# Side-chain swaps in an antibody against a bacterial PD(D/E)XK protein

The target is a bacterial protein containing a PD(D/E)XK endonuclease domain.

Target sequence: MDHHTKTEGDLGVLKAQVDLYTKGYMILLPHTEHAPFDLVIYKNGVFKRVQVKYREVSSKEILEIRFRSVYSNTKGIVSTDVNKDEIDVYCVYCPNTDECYYFNPKKLHNKSLNLRVEIPKNNQLAHIKYASDYREVP

Starting antibody Fv: VH: EVQLVQSGAEVKKPGASVKVSCKASGYTFTWYLMHWVRQAPGQGLEWIGYILPQFNVITYRRKFQGRVTMTADTSTSTVYMELSSLRSEDTAVYYCARFDPAYLGLAYWGQGTLVTVSS VL: DVQVTQSPSSLSASVGDRVTITCRSSQSLLGFDGKNRLSWYLHKPGKAPQLLIYEASNRASGVPDRFSGSGSGTDFTLTISSLQPEDFATYYCQQNYGFPWTFGQGTKVEIK

Structure prediction before any mutation:
């Protein structure tokens, strides 16, 4: 087991819990490890199943949000899509910004989404998506 | 009754460090976020960050990243905020404040600690 | 980061006056739960800040009913219906839409 990867995943879930808690959501954790989500939020009669991922920015200040998992086993490289039927909210914790970002997986049309972590630049205005626009549960 | 009692005023020179303490009582210390907020003379309130003592989960405002360190001592129910490489603009009253989930805000505050940075 | 801006920066008023302070956010603070992530604080020199209003319109415990909050999305208002001597202070709005939390620059309410 990769100790570093497990530690990062745990930190991501803890950061998401704090962020969601301070917004007034009740945090519900699955009792077993078989759940397709990391946590459930509840407020005002509404439940949302949340999956949390840990993602660092690239060297170009881009946060890539991937909706496909990639791993290795004894048979080679395996790539699987995020299970959109089991997840209401996709949360990405970025350690570089120390912020959580929230997405509706059912409204994501590509296998990945690139977000600029805000840098004061004036040369590219069109088609730029900023991570700061994804701070609230959709 | 929730109480937050801070350490006394400090006078520092530029380039030094300061460590402010906040001793908590009247609640389960590890279960609640402790925030730090400051006010420079003639200025408004400025959020610095938080610590959750139970898991040592910490977020700093980016402008303080690299100069601020928050720690918690669960045996004494005390949170510390250390600010290094002090500048004159760090002169401020520093407050600890506990998040209250019933009001989704900072309902309990320490008395404040004046930190003065002068040549 | 989400910024909040208050108006006015200061005002003078007499005991018994109705006082209104506005706060504008750089983006909507409305969550999917129908709640706005905005709080109001009162701060007097030499005292700790005091939470007055949360979720834009809810009074914290022990806050007199002369204090009320309203607004949604990007525009919010704190109203003091009949100013009392203890209400002369600086008032701050604060967003908790996300970290970093940010405060408005403050509105100083002074005796006329």
């Amino acid at each position: 087991m990769d100790h570093h990867t497990k530690t990062e995943g745990d930190l991501g879930v803890l950061k998401a819990q704090v962020d969601l808690y301070t917004k007034g959501y009740m945090i519900l954790l699955p009792h077993t490890e078989h759940a397709p989500f990391d946590l459930v939020i509840y407020k005002n009669g509404v439940f949302k199943r949340v999956q949390v991922k840990y993602r660092e920015v690239s060297s170009k200040e881009i946060l890539e949000i991937r909706f496909r998992s990639v791993y290795s086993n004894t048979k080679g490289i395996v790539s699987t899509d995020v299970n959109k039927d089991e997840i209401d909210v996709y949360c990405v914790y970025c350690p570089n910004t120390d912020e959580c970002y929230y997405f509706n997986p059912k409204k994501l049309h590509n296998k990945s989404l690139n977000l600029r972590v805000e840098i004061p630049k004036n040369n590219q205005l069109a088609h730029i998506k900023y991570a700061s626009d994804y701070r609230e549960v959709p | 009754e929730v109480q937050l009692v801070q350490s006394g005023a400090e006078v520092k020179k530029p380039g030094a460090s300061v460590k402010v303490s906040c001793k908590a009582s009247g609640y389960t210390f590890t279960w609640y976020l402790m925030h730090w907020v400051r006010q420079a003379p003639g200025q408004g309130l400025e959020w610095i960050g938080y610590i959750l003592p139970q898991f040592n989960v910490i977020t700093y405002r980016r402008k303080f990243q690299g100069r601020v360190t928050m720690t918690a001592d669960t045996s004494t129910s005390t949170v510390y905020m250390e600010l290094s490489s002090l500048r004159s603009e760090d002169t401020a009253v520093y407050y600890c404040a506990r998040f209250d989930p019933a009001y989704l805000g900072l309902a309990y505050w320490g008395q404040g600690t004046l930190v003065t940075v002068s040549s | 980061d989400v910024q909040v801006t208050q108006s006015p920066s200061s005002l003078s008023a007499s005991v018994g006056d109705r006082v209104t302070i506005t706060c504008r956010s750089s983006q909507s603070l409305l969550g999917f739960d129908g709640k706005n992530r905005l709080s109001w604080y009162l701060h007097k020199p030499g005292k700790a800040p005091q939470l007055l209003i949360y979720e834009a319109s809810n009074r914290a415990s022990g806050v007199p009913d002369r204090f009320s909050g309203s607004g949604s999305g990007t525009d919010f208002t704190l109203t003091i219906s009949s100013l009392q001597p203890e209400d002369f202070a600086t008032y701050y709005c604060q967003q908790n839409y996300g970290f970093p939390w940010t405060f408005g620059q403050g509105t100083k309410v002074e005796i006329k």

The site combines a helix bearing Leu14, Lys15, Val18, Tyr21, Thr22 and Lys23, the charged strand residues Lys43, Asp98 and Glu99, and a C-terminal loop containing Arg135 and Glu136. The heavy chain lies mainly along the helix, while the light chain covers its end and the loop.

All structures here are computed, and every verdict on binding comes from a predicted score for the interface, with nothing measured. Numbering is sequential along each chain. Each design is compared with the template, the best design so far.

## Tryptophan in place of light-chain Tyr97, arginine in place of light-chain Gly98

Predicted binding is stronger with this CDR-L3 pair. Tyr97 lies against target Arg135 and Glu136 and hydrogen-bonds through its backbone to target Lys23. Tryptophan stays against Glu136, but its backbone bonds to Arg135. Where glycine only grazes the target, arginine forms a salt bridge with target Glu99, despite approaching the like charge of Arg135.

The salt bridge plausibly helps, but the binding orientation also shifts, and neither swap is tested alone. Both enter the template.

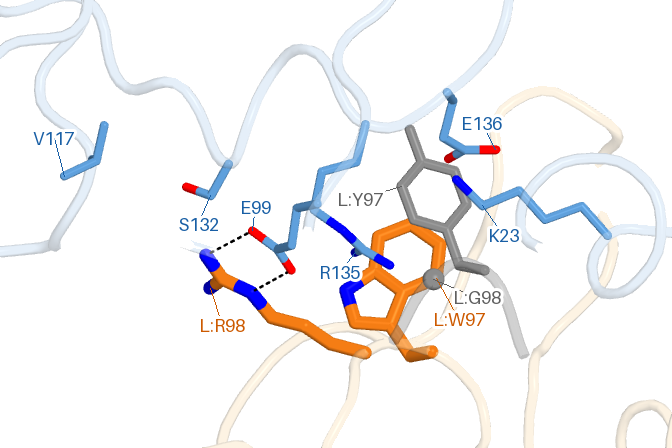
Tryptophan and arginine in place of light-chain Tyr97 and Gly98 (old side chains gray, new orange), with target Lys23, Glu99, Arg135 and Glu136 among the residues in blue. Only one of the repeated predictions is pictured each time, with dashes for its possible hydrogen bonds; some don't hold up in repeat predictions, and the text doesn't count them.

## Alanine in place of heavy-chain Phe55

This CDR-H2 swap is predicted to be beneficial. Both the ring and the methyl group that replaces it rest on target Leu14, so the contacts leave the gain unexplained, although the ring appears dispensable. Ala55 joins the template.

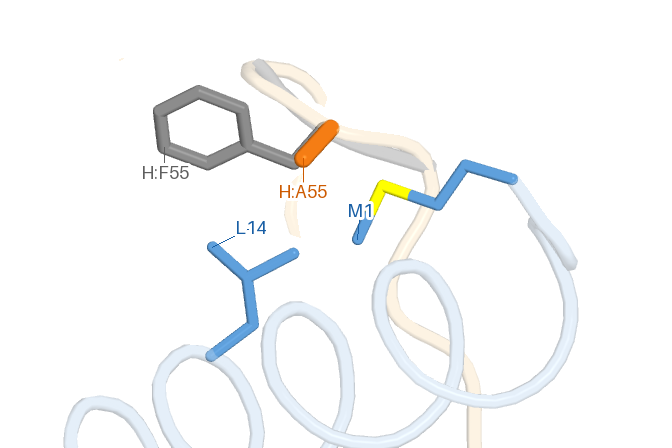
Alanine in place of heavy-chain Phe55, with target Met1 and Leu14.

## Threonine in place of light-chain Trp101

The design is far inferior by the score and is discarded. Trp101, in CDR-L3, presses against target Thr22, whereas threonine makes no lasting contact. The short side chain probably cannot fill the space left by the indole. New contacts from light-chain Phe99 to Thr22 and light-chain Arg37 to the target Lys23 backbone do not compensate.

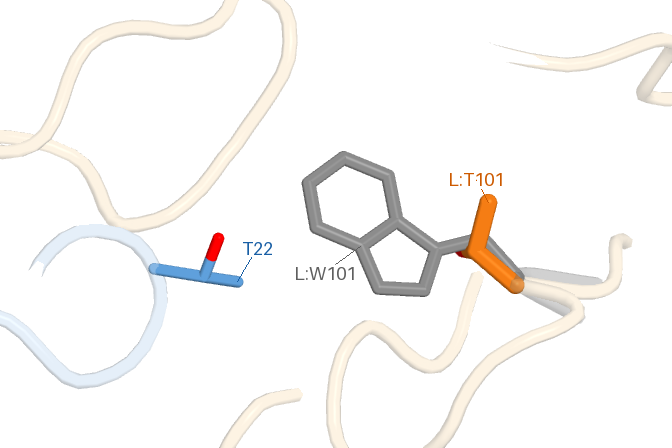
Threonine in place of light-chain Trp101, with target Thr22.

## Tryptophan in place of light-chain Asp33, valine in place of light-chain Arg98

The calculation strongly disfavors this pair, and the template stands. Asp33, in CDR-L1, forms a salt bridge with target Lys43, as Arg98 does with target Glu99. Neither replacement carries a charge, which may explain the loss, but the antibody cannot be placed reliably and the two effects cannot be separated.

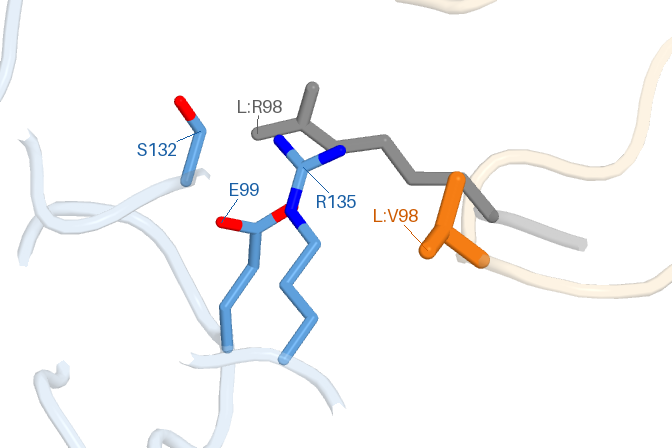
Valine in place of light-chain Arg98, with target Glu99, Ser132 and Arg135.

## Valine in place of heavy-chain Pro101

This CDR-H3 swap is predicted to be neutral and is not kept. Proline sits against target Tyr21; valine preserves that contact and also reaches target Gly24. Either compact nonpolar residue seems to suit the aromatic neighbor.

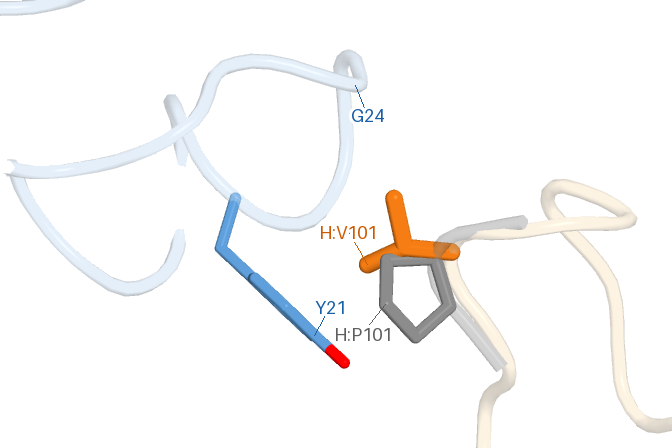
Valine in place of heavy-chain Pro101, with target Tyr21 and Gly24.

## Leucine in place of heavy-chain Asp100

Predicted binding is essentially unchanged, so Asp100 stays. Neither residue at this CDR-H3 position touches the target consistently, perhaps explaining why the charge matters little. Elsewhere, heavy-chain Tyr32 and Leu104 gain contacts with target Tyr21 and Lys23, respectively, without evident benefit.

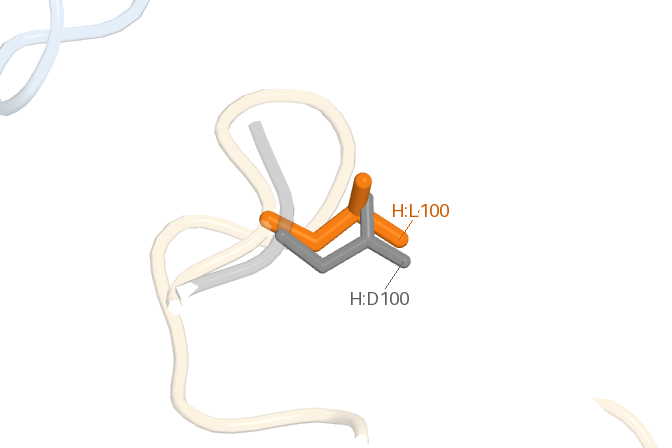
Leucine in place of heavy-chain Asp100, with no target residue near enough to draw.

## Methionine in place of heavy-chain Ile58, leucine in place of light-chain Arg98

Predicted binding is much weaker, and neither swap is retained. In CDR-H2, methionine keeps the backbone hydrogen bond that isoleucine makes to target Lys15. Leucine still touches target Arg135 but loses arginine's packing and salt bridge with target Glu99, and light-chain Trp97 loses its backbone bond to Arg135. Removing Arg98 is thus the likelier cause, although methionine may contribute.

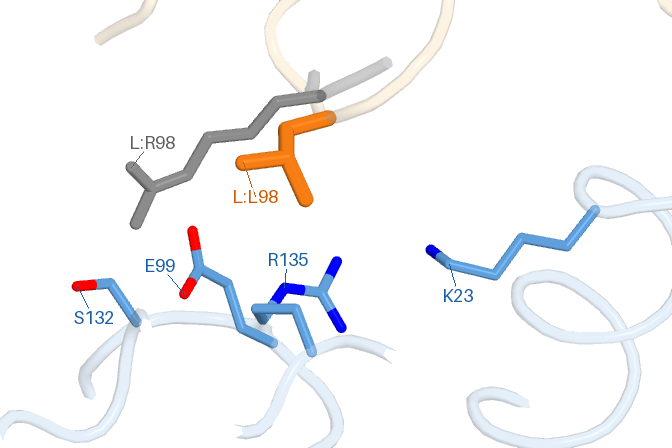
Leucine in place of light-chain Arg98, with target Lys23, Glu99, Ser132 and Arg135.

## Leucine in place of light-chain Gly31, phenylalanine in place of light-chain Trp97

Together these swaps are predicted to be deleterious, leaving the template unchanged. Gly31, in CDR-L1, scarcely reaches target Glu136, while leucine packs against it. Phenylalanine keeps the backbone bond to target Arg135 but gives up tryptophan's contact with Glu136. Either the added bulk at 31 or the smaller ring at 97 could be responsible.

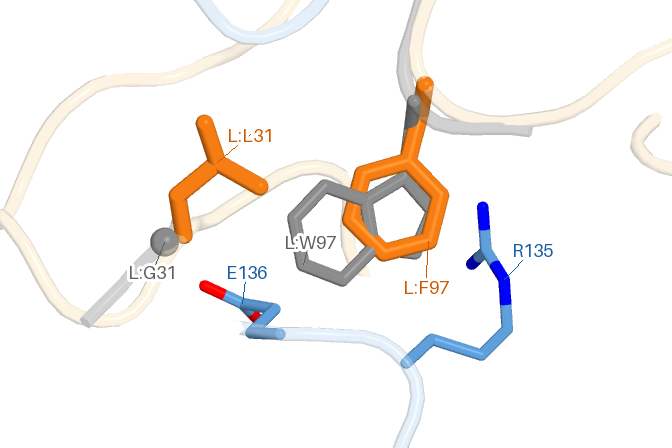
Leucine and phenylalanine in place of light-chain Gly31 and Trp97, with target Arg135 and Glu136.

## Aspartate in place of heavy-chain Trp31, threonine in place of light-chain Phe32

The pair is predicted to be tolerated but is not adopted. Trp31, in CDR-H1, hydrogen-bonds to target Tyr21 through its backbone, which aspartate also does. Phe32, in CDR-L1, leans on target Glu136 and Pro138. Threonine loses Pro138 but hydrogen-bonds to Glu136 as well as touching it, possibly an even exchange.

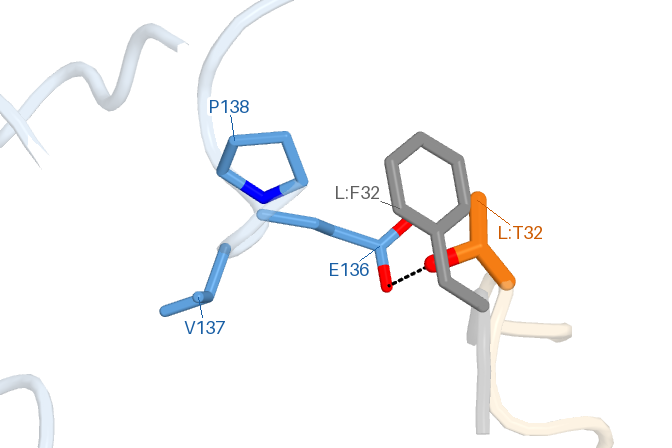
Threonine in place of light-chain Phe32, with target Glu136, Val137 and Pro138.

## Glycine in place of heavy-chain Tyr50, leucine in place of light-chain Gly31

This combination is predicted to be severely damaging and is dropped. No dependable model of the complex emerges. Glycine removes the CDR-H2 ring that covers target Val18, while leucine adds bulk where Gly31 skims target Glu136. The earlier design containing Leu31 suffers less, suggesting that Tyr50 matters, though its removal is not tested alone.

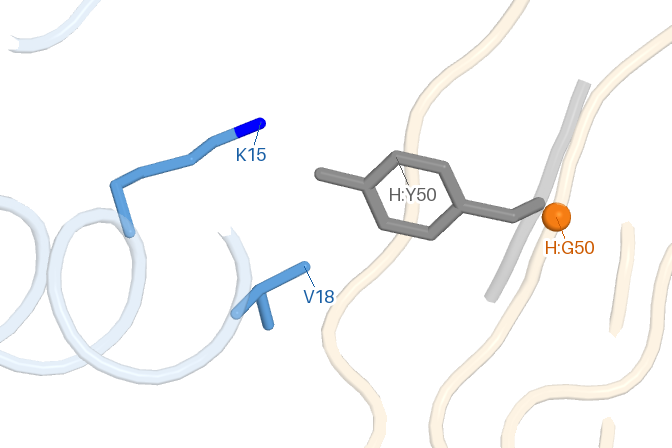
Glycine in place of heavy-chain Tyr50, with target Lys15 and Val18.

## Threonine in place of light-chain Phe32

On its own, this swap is level with the template by the score, and Phe32 remains. Threonine again trades packing on target Pro138 for hydrogen bonds to target Glu136, whose charge now lies near the like charge of light-chain Asp33. The result suggests that heavy-chain Asp31 also has little effect in the earlier pair.

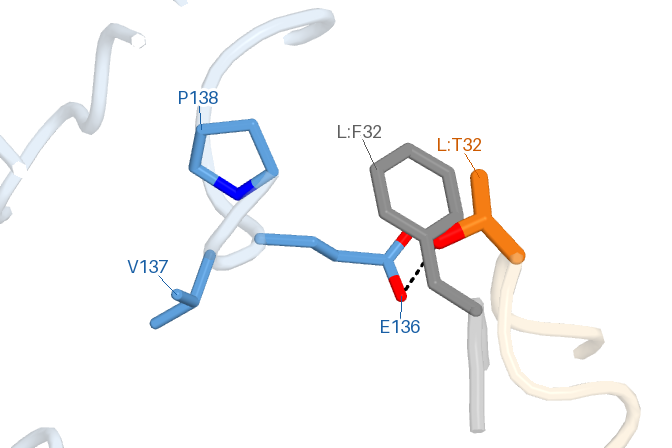
Threonine in place of light-chain Phe32, beside target Glu136, Val137 and Pro138.

## Valine in place of heavy-chain Ala55, phenylalanine in place of heavy-chain Leu104

Predicted binding is far weaker, and the template keeps both its residues. Ala55 rests on target Leu14, and Leu104, in CDR-H3, lies against target Gly24. Both replacements are larger, but the modelled complex is too uncertain to show their contacts. Since position 55 accommodates phenylalanine in the starting antibody, crowding by the new ring at 104 seems the likelier cause, although neither swap is tested alone.

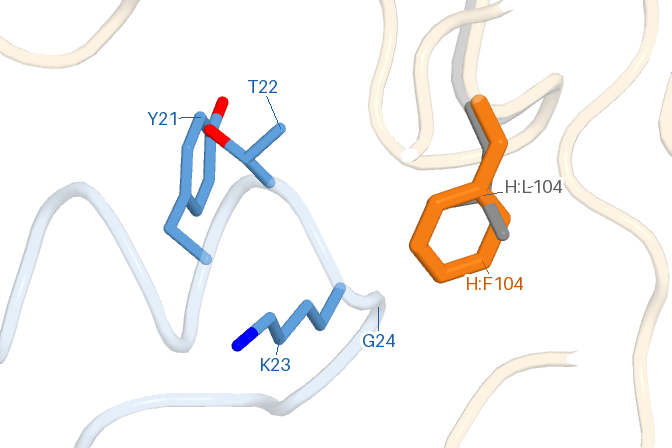
Phenylalanine in place of heavy-chain Leu104, laid onto the earlier design's pose, with target Tyr21, Thr22, Lys23 and Gly24.

## Valine in place of light-chain Gly31

The swap is disfavored by the calculation, so glycine stays. Like leucine, valine turns a marginal approach to target Glu136 into direct packing, and here the cost belongs to a single swap. A nonpolar group may hinder hydration of the carboxylate, or the loop may need glycine's conformational freedom. An added contact need not be a gain.

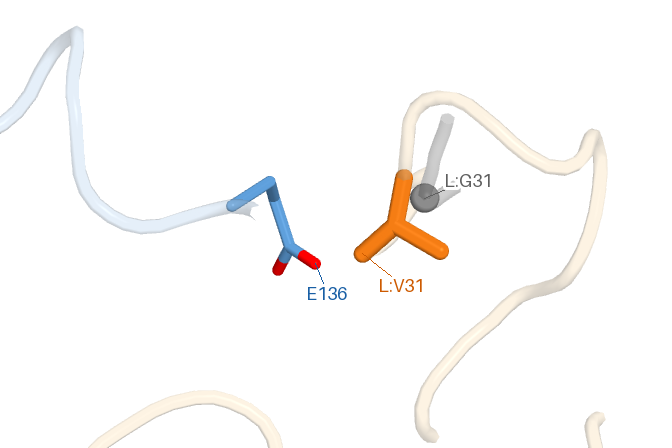
Valine in place of light-chain Gly31, with target Glu136.

## Aspartate in place of light-chain Asn96

This swap is predicted to be neutral and is not carried forward. Neither the template's asparagine nor the similarly shaped aspartate holds a contact with the target, so this CDR-L3 position probably offers the new charge no partner across the interface.

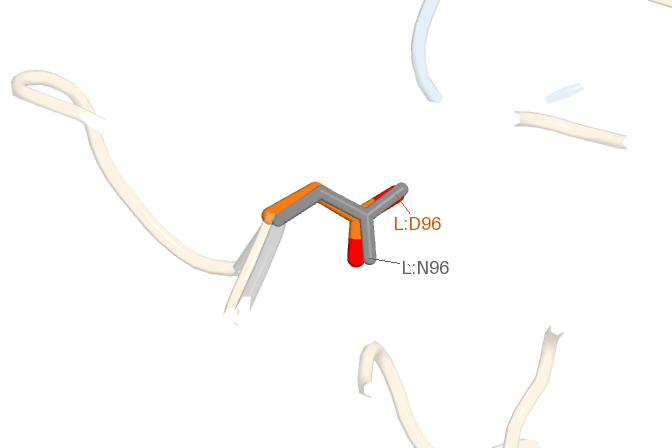
Aspartate in place of light-chain Asn96, with no target residue close enough to show.

## Arginine in place of light-chain Phe32

Predicted binding is about the same, and the template keeps phenylalanine. Arginine retains packing on target Glu136, loses target Pro138 and hydrogen-bonds to the backbone of target Asp133 and Glu136. Aromatic, small polar and cationic residues all fare alike here, apparently because each finds its own way to engage the loop.

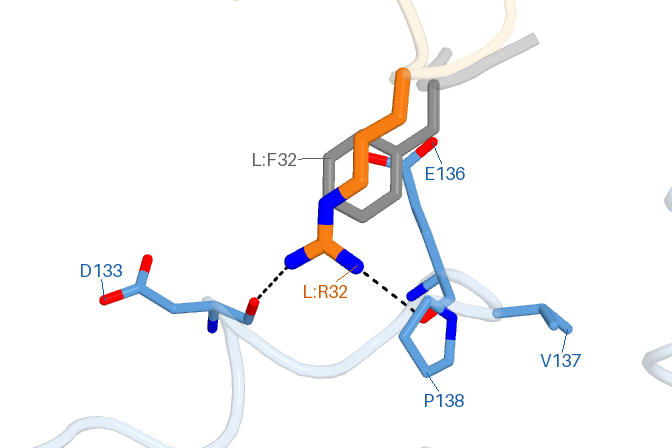
Arginine in place of light-chain Phe32, with target Asp133, Glu136, Val137 and Pro138.

## Proline in place of heavy-chain Phe99, asparagine in place of light-chain Asp33

The design is greatly inferior by the score and is set aside. In the template, Phe99 of CDR-H3 covers target Tyr21 and Thr22, and Asp33 pairs with target Lys43. Proline removes the aromatic ring and may distort the loop, while asparagine removes the charge. With no trustworthy structure, either or both could account for the loss.

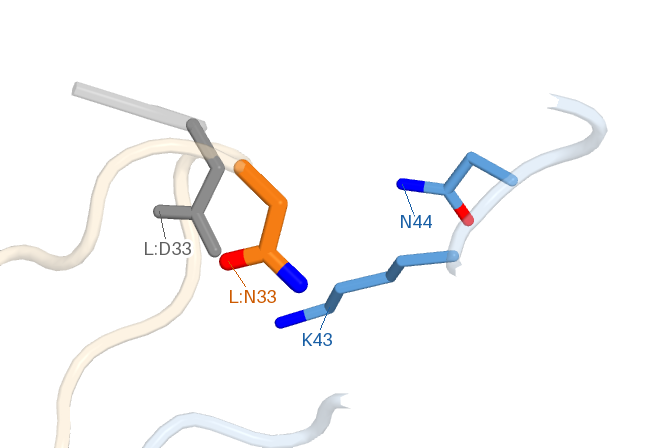
Asparagine in place of light-chain Asp33, with target Lys43 and Asn44.

## The design with heavy-chain Ala55 and light-chain Trp97 and Arg98

The best design carries these three swaps. It is far superior to the start by the score, and its interface is modelled with moderate confidence.

Final sequence: VH: EVQLVQSGAEVKKPGASVKVSCKASGYTFTWYLMHWVRQAPGQGLEWIGYILPQANVITYRRKFQGRVTMTADTSTSTVYMELSSLRSEDTAVYYCARFDPAYLGLAYWGQGTLVTVSS VL: DVQVTQSPSSLSASVGDRVTITCRSSQSLLGFDGKNRLSWYLHKPGKAPQLLIYEASNRASGVPDRFSGSGSGTDFTLTISSLQPEDFATYYCQQNWRFPWTFGQGTKVEIK

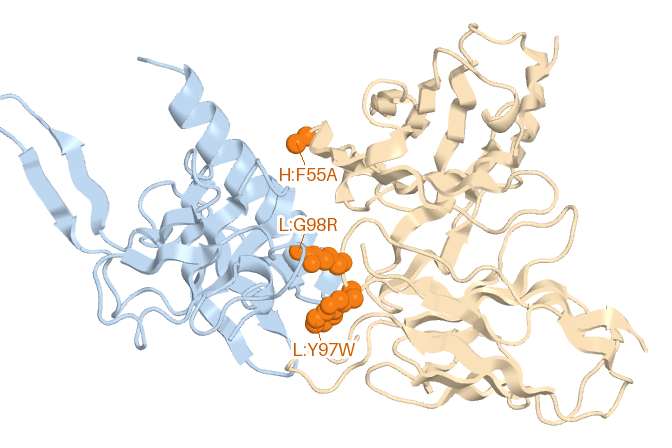
The final complex, with the target pale blue, the antibody pale orange and the changed side chains as orange spheres.

Along the target helix, the predictions favor aromatic cover: heavy-chain Tyr50 on Val18, heavy-chain Phe99 on Tyr21 and Thr22, and light-chain Trp101 on Thr22. Only Trp101 is tested alone. Beside target Leu14, they prefer alanine to phenylalanine at heavy-chain 55.

At the charged part of the site, they favor light-chain Asp33 opposite target Lys43 and light-chain Arg98 opposite target Glu99, with light-chain Trp97 against the C-terminal loop, although this evidence comes from paired swaps. Heavy-chain positions 31, 100 and 101 and light-chain positions 32 and 96 accept the replacements tried without gain. The predictions argue against stripping the central aromatic rings, neutralizing the salt bridges, putting a branched nonpolar residue at light-chain 31, or enlarging heavy-chain 55 and 104 together.